Designing a minibinder against a Legionella DUF2384 protein

The binder covers a surface of helices and loops on a DUF2384 domain-containing protein from Legionella, where aromatic and aliphatic side chains lie among charged ones. All structures and binding changes here are a computer model's predictions rather than experimental observations.

Target sequence: MQTNIRSLQSIPDEVVWKSLTNLVERFDLKESEARILMGDMPRSTYTSHKAKLNRDQKERVSYLLGIYKSLRILFEDGEQARTWINRKNDLPPFKGLTPKEYMLEGGMVRLADVRKFLDFWRGY

Starting binder sequence: GRLLARILRPLRSRRSARRFRRLVRRLRRAVENGEPYDTFMAIGEEFRALIESLPPDDASRVRFLLQVALMRLAPGVQDPADRRHVISVALTV

Backbone model:
């Protein structure tokens, strides 16, 4: 959506890096997994935590943050929210994959698919 | 309903079918009584354990049908907290 795109570009890189760092901790992601989710971010870029972030990378963090926030609404206990991405799911779009596997196998569209899946359920 | 009967078909053993029916009754009661979140999650974890004890093809079919059944029933649950708990179970199994 137009307004969200403008908001993402105005967010300081350091705020986005902090959000990513928190999400990596909350989801217990390996460095390699985090880099893939960021669009195959080079290792040196990832470990710097200070590199300038492009729109694609900021959008990816926004999707991951939205996924986490929806999980916290759906699961009252934080451990269930943090571990959900590691559970097999037979519903579309996962079809037997875990949500983490699903996201790691594709591009930003897959992050959006997971957020859309959870947003549908959060709206009840 | 019809979805329950379809889920029971892949449950080949009488033990698995009885365990599954028991969990369905516990879930129904939890909704009726407005039980706390932890009760729902305990039920969800037991569903998952039953599913994971099945051969892989049966596990996938039971999980899919159970997830669909819970997703279709959740909109009819009037209390928003109970509705959310049912959805959380569907996401746990």
């Amino acid at each position: 959506m137009q307004t969200n795109i403008r908001s993402l570009q105005s967010i300081p890189d350091e705020v986005v890096w902090k959000s990513l760092t928190n999400l990596v901790e909350r989801f217990d992601l390996k460095e390699s997994e985090a880099r893939i989710l960021m669009g195959d971010m080079p290792r040196s870029t990832y470990t710097s935590h200070k590199a300038k972030l492009n729109r694609d990378q900021k959008e990816r963090v926004s999707y991951l943050l939205g996924i986490y926030k929806s999980l916290r609404i759906l699961f009252e206990d934080g451990e269930q929210a943090r571990t959900w991405i590691n559970r097999k799911n037979d519903l579309p779009p996962f079809k037997g994959l875990t949500p983490k596997e699903y996201m790691l196998e594709g591009g930003m569209v897959r992050l959006a698919d997971v957020r859309k899946f959870l947003d549908f359920w959060r709206g009840y | 309903g019809r979805l329950l009967a379809r889920i029971l078909r892949p449950l080949r053993s009488r033990r698995s079918a009885r365990r599954f029916r028991r969990l369905v009754r516990r879930l129904r009661r939890a909704v009726e009584n407005g039980e706390p979140y932890d009760t729902f999650m305990a039920i969800g974890e037991e569903f998952r354990a039953l599913i994971e004890s099945l051969p892989p093809d049966d596990a996938s079919r039971v999980r899919f049908l159970l997830q669909v059944a819970l997703m279709r029933l959740a909109p009819g649950v009037q209390d928003p907290a109970d509705r959310r708990h049912v959805i959380s179970v569907a996401l746990t199994v």

The 93-residue minibinder meets the target through helices 3, 4 and 5. Mutations always refer to the binder. Each variant is made from, and compared with, the best design so far, called the template.

1. What does L91V do in helix 5? It is predicted to destabilize the complex severely. The binder's Leu91 rests against target Phe75 and Phe117, and its backbone hydrogen-bonds to target Trp84. With valine, the model cannot place the binder reliably. The shorter, β-branched side chain may fail to reach these rings.

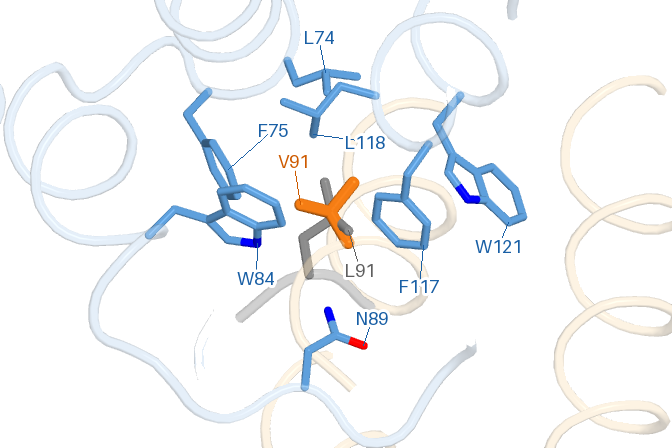
L91V beside target Phe75, Trp84 and Phe117, with the old side chain gray, the new one orange and target residues blue. Throughout, dashed lines are the polar contacts of just the one model drawn; the text counts only contacts that most of the models share.

2. How does S88A, also in helix 5, fare? It is expected to enhance affinity and becomes the template. Serine hydrogen-bonds to the backbone of target Leu74 and touches target Phe75, while alanine keeps only the Phe75 contact. A nonpolar, helix-favoring residue probably suits this spot well enough to outweigh the lost bond.

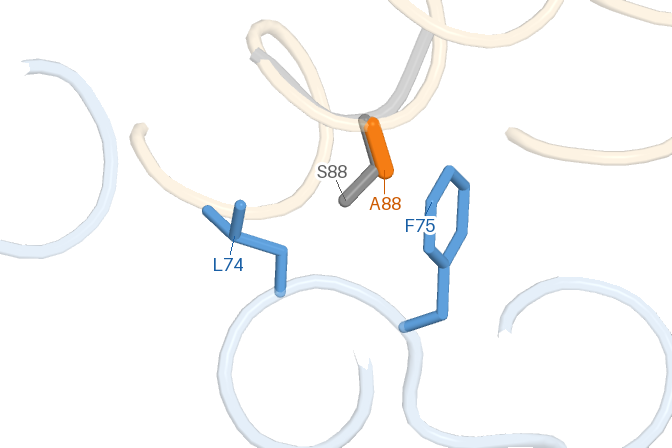
S88A with target Leu74 and Phe75.

3. What follows from M71G in helix 4? Predicted affinity is essentially unchanged, and the template stays. Methionine lies against target Trp121, which glycine only grazes, and the binder's Gln67 and His85 lose hydrogen bonds. The contacts do not explain why this costs so little.

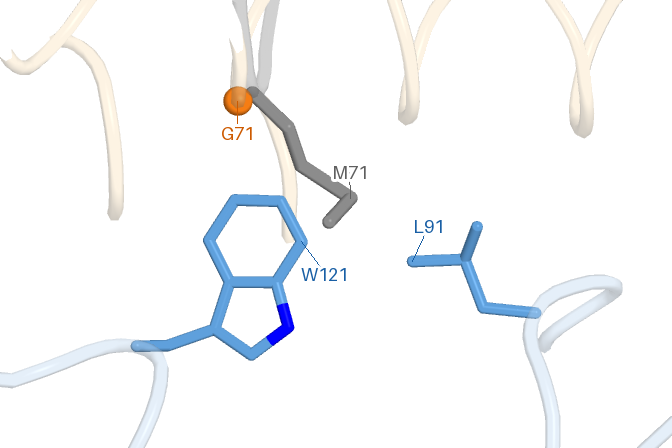
M71G with target Leu91 and Trp121.

4. What is the effect of S60D+F64H+A88G? A large drop in affinity is expected. In helix 4, the new Asp60 brings a negative charge near target Asp90, and His64 loses phenylalanine's contact with target Leu91. In helix 5, Gly88 hardly reaches target Phe75. Repulsion and poorer nonpolar packing could both contribute, but no single mutation can be blamed.

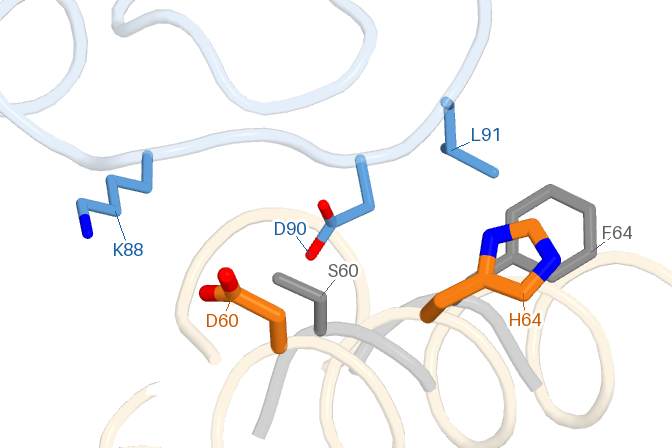
F64H and S60D with target Lys88, Asp90 and Leu91.

5. What happens with R83Q in helix 5? It is predicted to destabilize the complex. The binder's arginine lies along Tyr124, the target's last residue, and hydrogen-bonds to its backbone. Glutamine makes no lasting contact, suggesting that arginine's reach, and perhaps its charge, suits the end of the target chain.

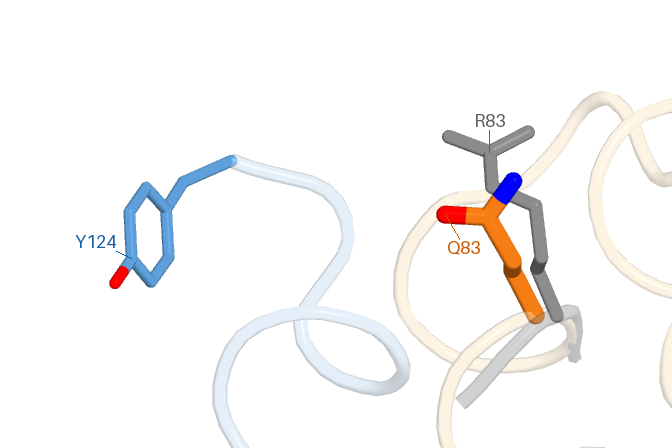
R83Q with target Tyr124.

6. Does I87V in helix 5 alter binding? Predicted affinity hardly moves, so isoleucine stays. Valine keeps the contacts with target Trp121 and Tyr124 and adds one with target Leu74. Either branched nonpolar residue appears to serve against these rings.

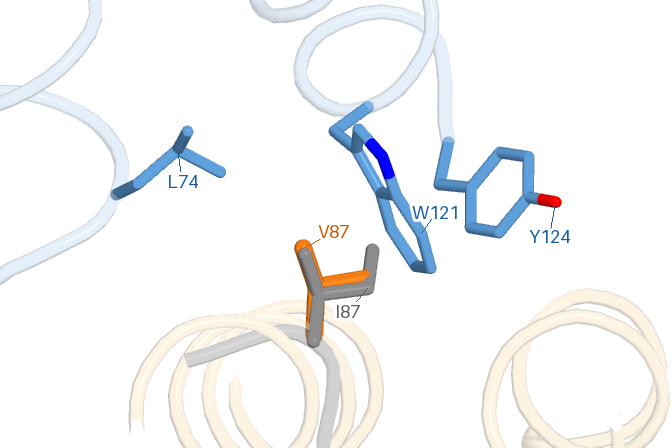
I87V with target Leu74, Trp121 and Tyr124.

7. What comes of S60H in helix 4? It is predicted to stabilize the complex and is carried forward. Serine scarcely reaches target Asp90, whereas histidine rests against it and forms a hydrogen bond. A longer side chain able to donate to the carboxylate is the likely advantage.

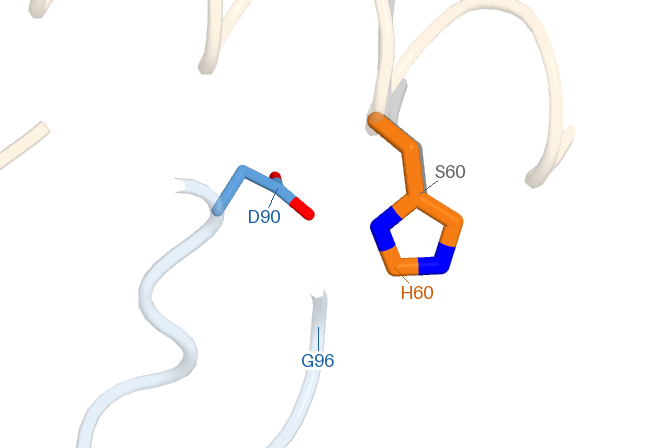
S60H with target Asp90 and Gly96.

8. How does P75A in helix 4 compare? No appreciable change in affinity is expected, and the template is retained. Alanine touches target Tyr124 just as proline does, so the proline ring seems unnecessary for this contact.

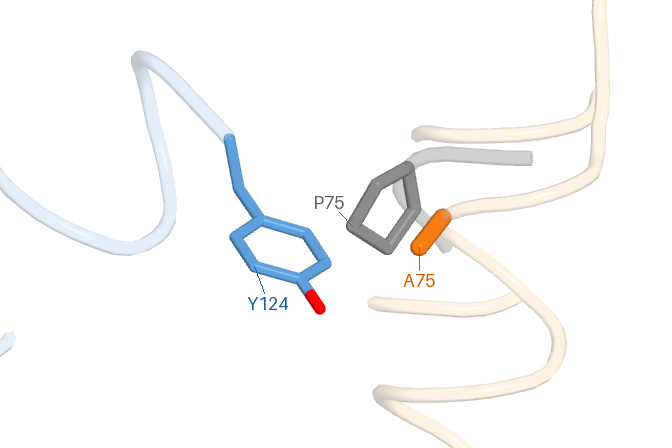
P75A with target Tyr124.

9. What does Y37H do in helix 3? It is expected to reduce affinity sharply. The binder's tyrosine spans target Phe75, Glu76 and Asp77, hydrogen-bonding to the Glu76 backbone and to Asp77. Histidine keeps the Phe75 and Glu76 interactions but loses Asp77 altogether. The smaller ring is probably too short to cover this loop.

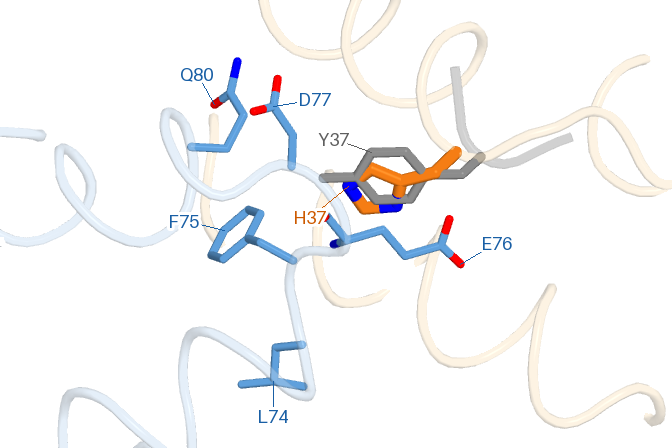
Y37H with target Phe75, Glu76, Asp77 and Gln80.

10. What results from R61A+M71G+P75A, all in helix 4? The complex is predicted to be about as stable as before, and the template stands. Binder position 61 makes no persistent contact either way, and Ala75 still meets target Tyr124. Glycine gives up methionine's packing against target Leu91, Phe120 and Trp121, again suggesting that this side chain is dispensable.

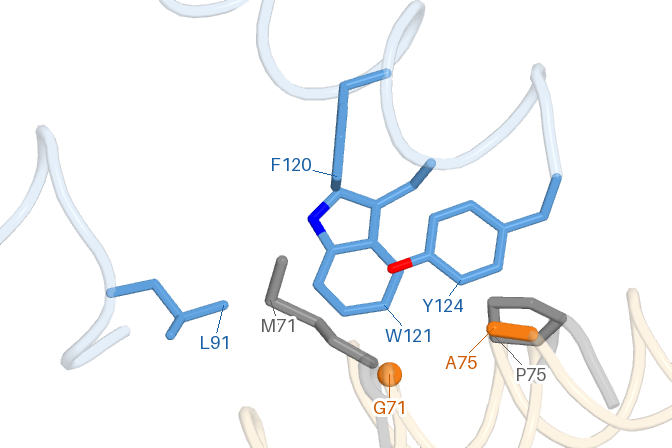
M71G and P75A with target Leu91, Phe120, Trp121 and Tyr124.

11. How does H60E in helix 4 turn out? It is predicted to destabilize the complex greatly. Histidine's hydrogen bond and packing with target Asp90 give way to two neighboring carboxylates. Repulsion is a likely cause, consistent with the earlier variant carrying aspartate here.

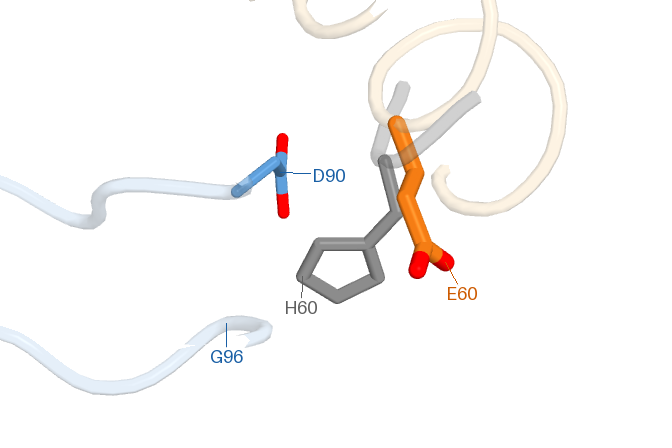
H60E with target Asp90 and Gly96.

12. What about R48Q+F64Y+R84I, spread over helices 3, 4 and 5? Together they are expected to reduce affinity substantially. Locally, the binder's contacts look reasonable: Gln48 replaces a like-charge pairing with a hydrogen bond to target Arg87, Tyr64 keeps target Asp90 and Leu91, and Ile84 settles against target Leu74. However, the binder's Glu45 loses its salt bridge to target Arg87, and its Tyr37 loses the bond to the target Glu76 backbone. These indirect losses may matter, though which mutation causes them is unknown.

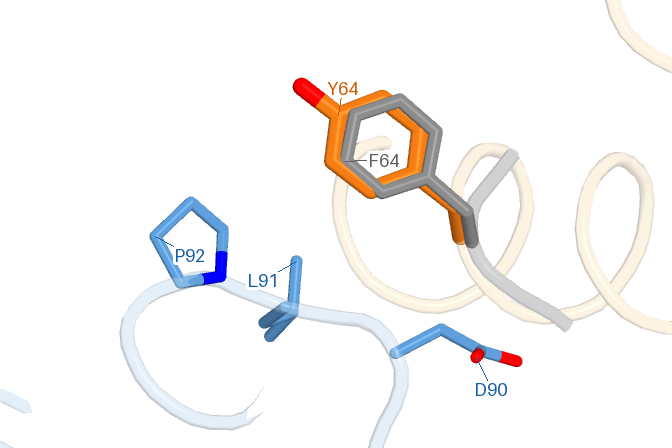
F64Y with target Asp90, Leu91 and Pro92.

13. What does R48W bring to helix 3? A steep fall in affinity is predicted. The binder's arginine sits near the like-charged target Arg87, but tryptophan makes only glancing contact there, and the binder's Tyr37 again loses its bond to the target Glu76 backbone. The bulky ring may shift the helix. Removing an apparent repulsion need not help.

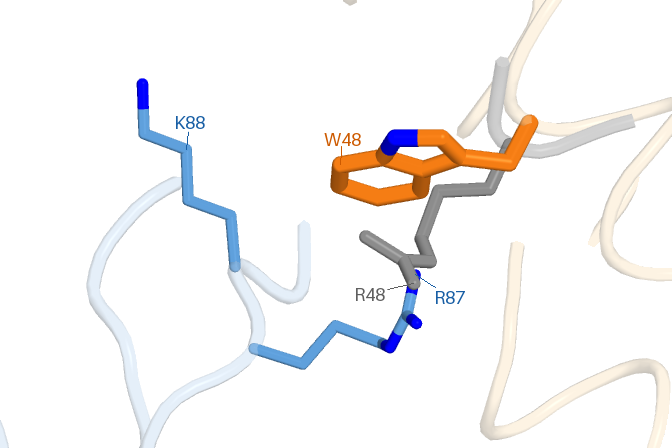
R48W with target Arg87 and Lys88.

14. How does L91M in helix 5 perform? It is expected to reduce affinity. Methionine keeps leucine's contacts with target Phe75, Phe117 and Trp121 and leans on target Trp84, but the backbone hydrogen bond to Trp84 disappears, as does the salt bridge from the binder's Glu45. Given the valine result, this pocket seems to select for leucine's shape as well as its nonpolar character.

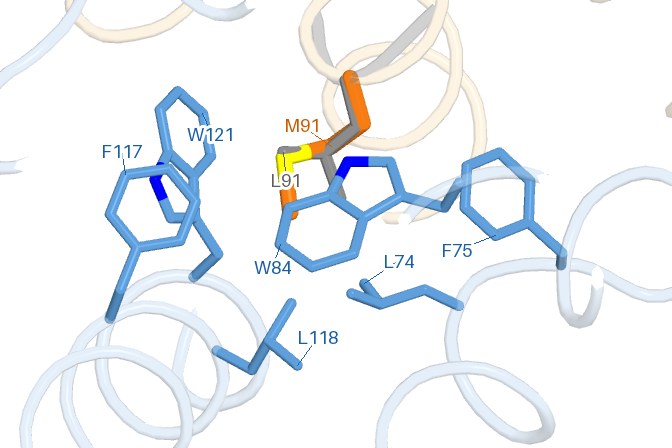
L91M with target Phe75, Trp84, Phe117 and Trp121.

15. What is the outcome of Q67Y+M71A+D82T? The set is predicted to destabilize the complex markedly. In helix 4, the binder's Gln67 hydrogen-bonds to target Asn89 and the Asp90 backbone. Tyrosine trades these bonds for contact with target Phe117 and Trp121, including a hydrogen bond to the latter. Ala71 still touches target Phe120 and Trp121, and position 82 in helix 5 stays out of contact. Because position 71 tolerates even glycine, the bulky tyrosine is a plausible cause, though it is not tested alone.

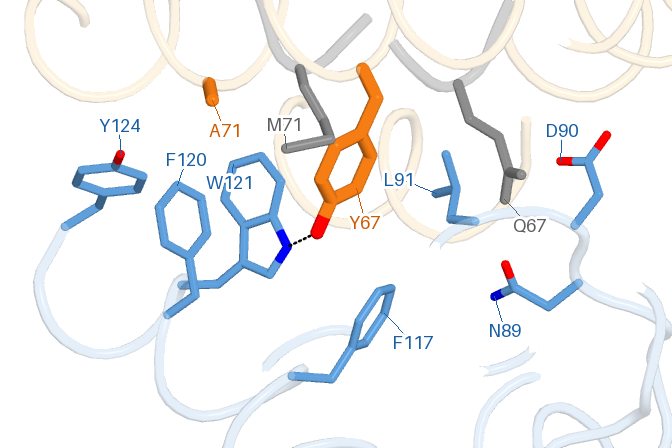
Q67Y and M71A with target Asn89, Asp90, Phe117 and Trp121.

16. Does V68I in helix 4 make a difference? Expected affinity stays about level, and valine remains. Isoleucine rests against target Leu91, which valine only brushes, but this extra contact apparently adds little.

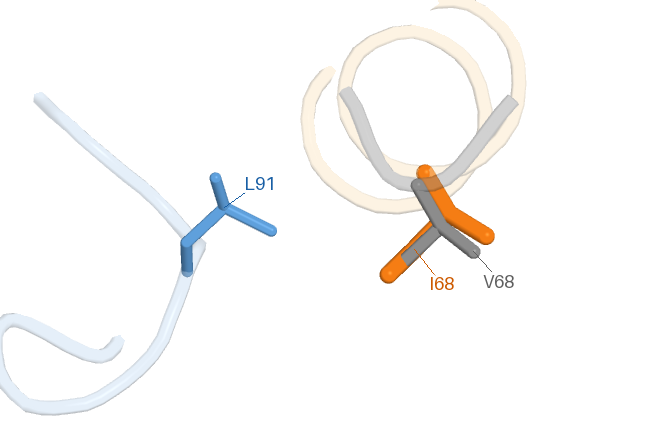
V68I with target Leu91.

17. What does M41R+F64Y+P75A do? It is expected to enhance affinity and becomes the template. In helix 3, binder position 41 moves from target Phe75 to Asp77 and Gln80, a polar, acidic patch that plausibly suits arginine. Tyr64 and Ala75 in helix 4 keep their predecessors' contacts. The binder's Tyr37 and Thr92 gain hydrogen bonds to target Gln80, while its Glu45 loses one and Tyr37 releases the target Glu76 backbone. P75A alone is predicted to be neutral, but neither M41R nor F64Y is isolated, so the credit goes to the set.

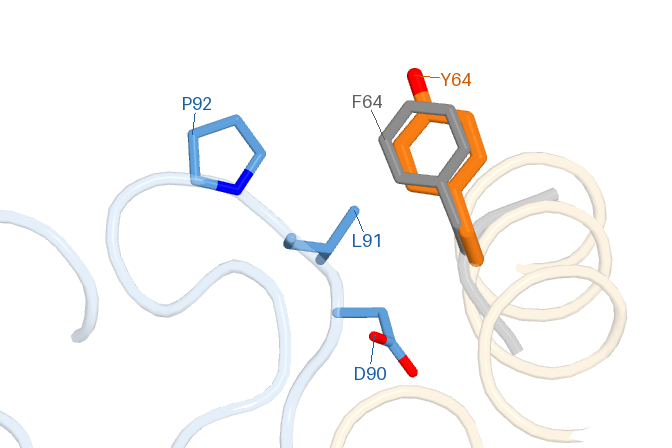
F64Y with target Asp90, Leu91 and Pro92.

18. What happens with E45K+R63K+L91E? Severe destabilization is predicted, and the model finds no dependable binding arrangement. In the template, the binder's Glu45 (helix 3) and Arg63 (helix 4) form salt bridges with target Arg87 and Asp90, respectively. The mutations reverse the first charge, shorten the second side chain and put a carboxylate where leucine (helix 5) sits among aromatic rings. Burying that charge is probably costly, but the three effects cannot be separated.

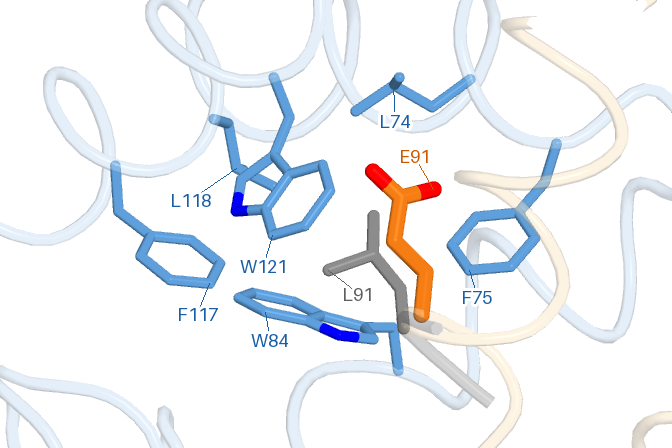
L91E laid onto the template's pose, with target Phe75, Trp84, Phe117 and Trp121.

The best design is variant 17, which carries M41R+S60H+F64Y+P75A+S88A. It has a confidently modelled interface and is predicted to bind far more strongly than the starting design.

Final binder sequence: GRLLARILRPLRSRRSARRFRRLVRRLRRAVENGEPYDTFRAIGEEFRALIESLPPDDAHRVRYLLQVALMRLAAGVQDPADRRHVIAVALTV

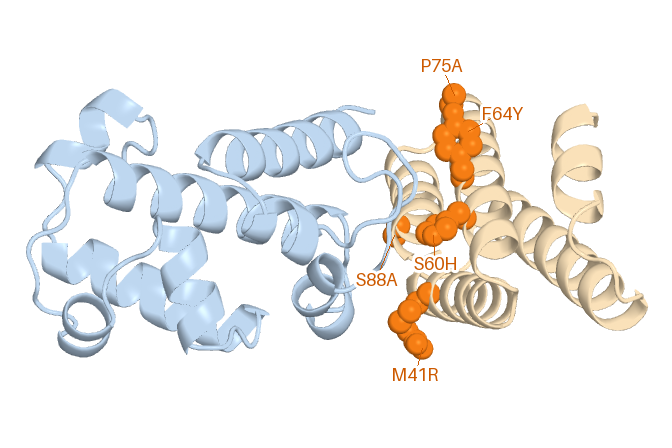
The final complex, with the target pale blue, the binder pale orange and side chains that differ from the start as orange spheres.

What does this target want from a binder? In the aromatic pocket formed by target Phe75, Trp84, Phe117 and Trp121, the predictions favor leucine at binder position 91, with a small nonpolar alanine nearby at 88. Around the pocket they favor Tyr37 along the target's Phe75–Asp77 loop, His60 bonding to target Asp90, and Arg83 reaching target Tyr124. Evidence from combined mutations, which is less certain, supports Arg41, Glu45 and Gln67 at polar sites and phenylalanine or tyrosine at 64. Binder positions 68, 71, 75 and 87 tolerate the individual substitutions tried.

The predictions argue against acidic residues facing target Asp90, shorter side chains at binder positions 37 and 83, tryptophan at 48, and replacing the binder's Leu91, even with valine or methionine.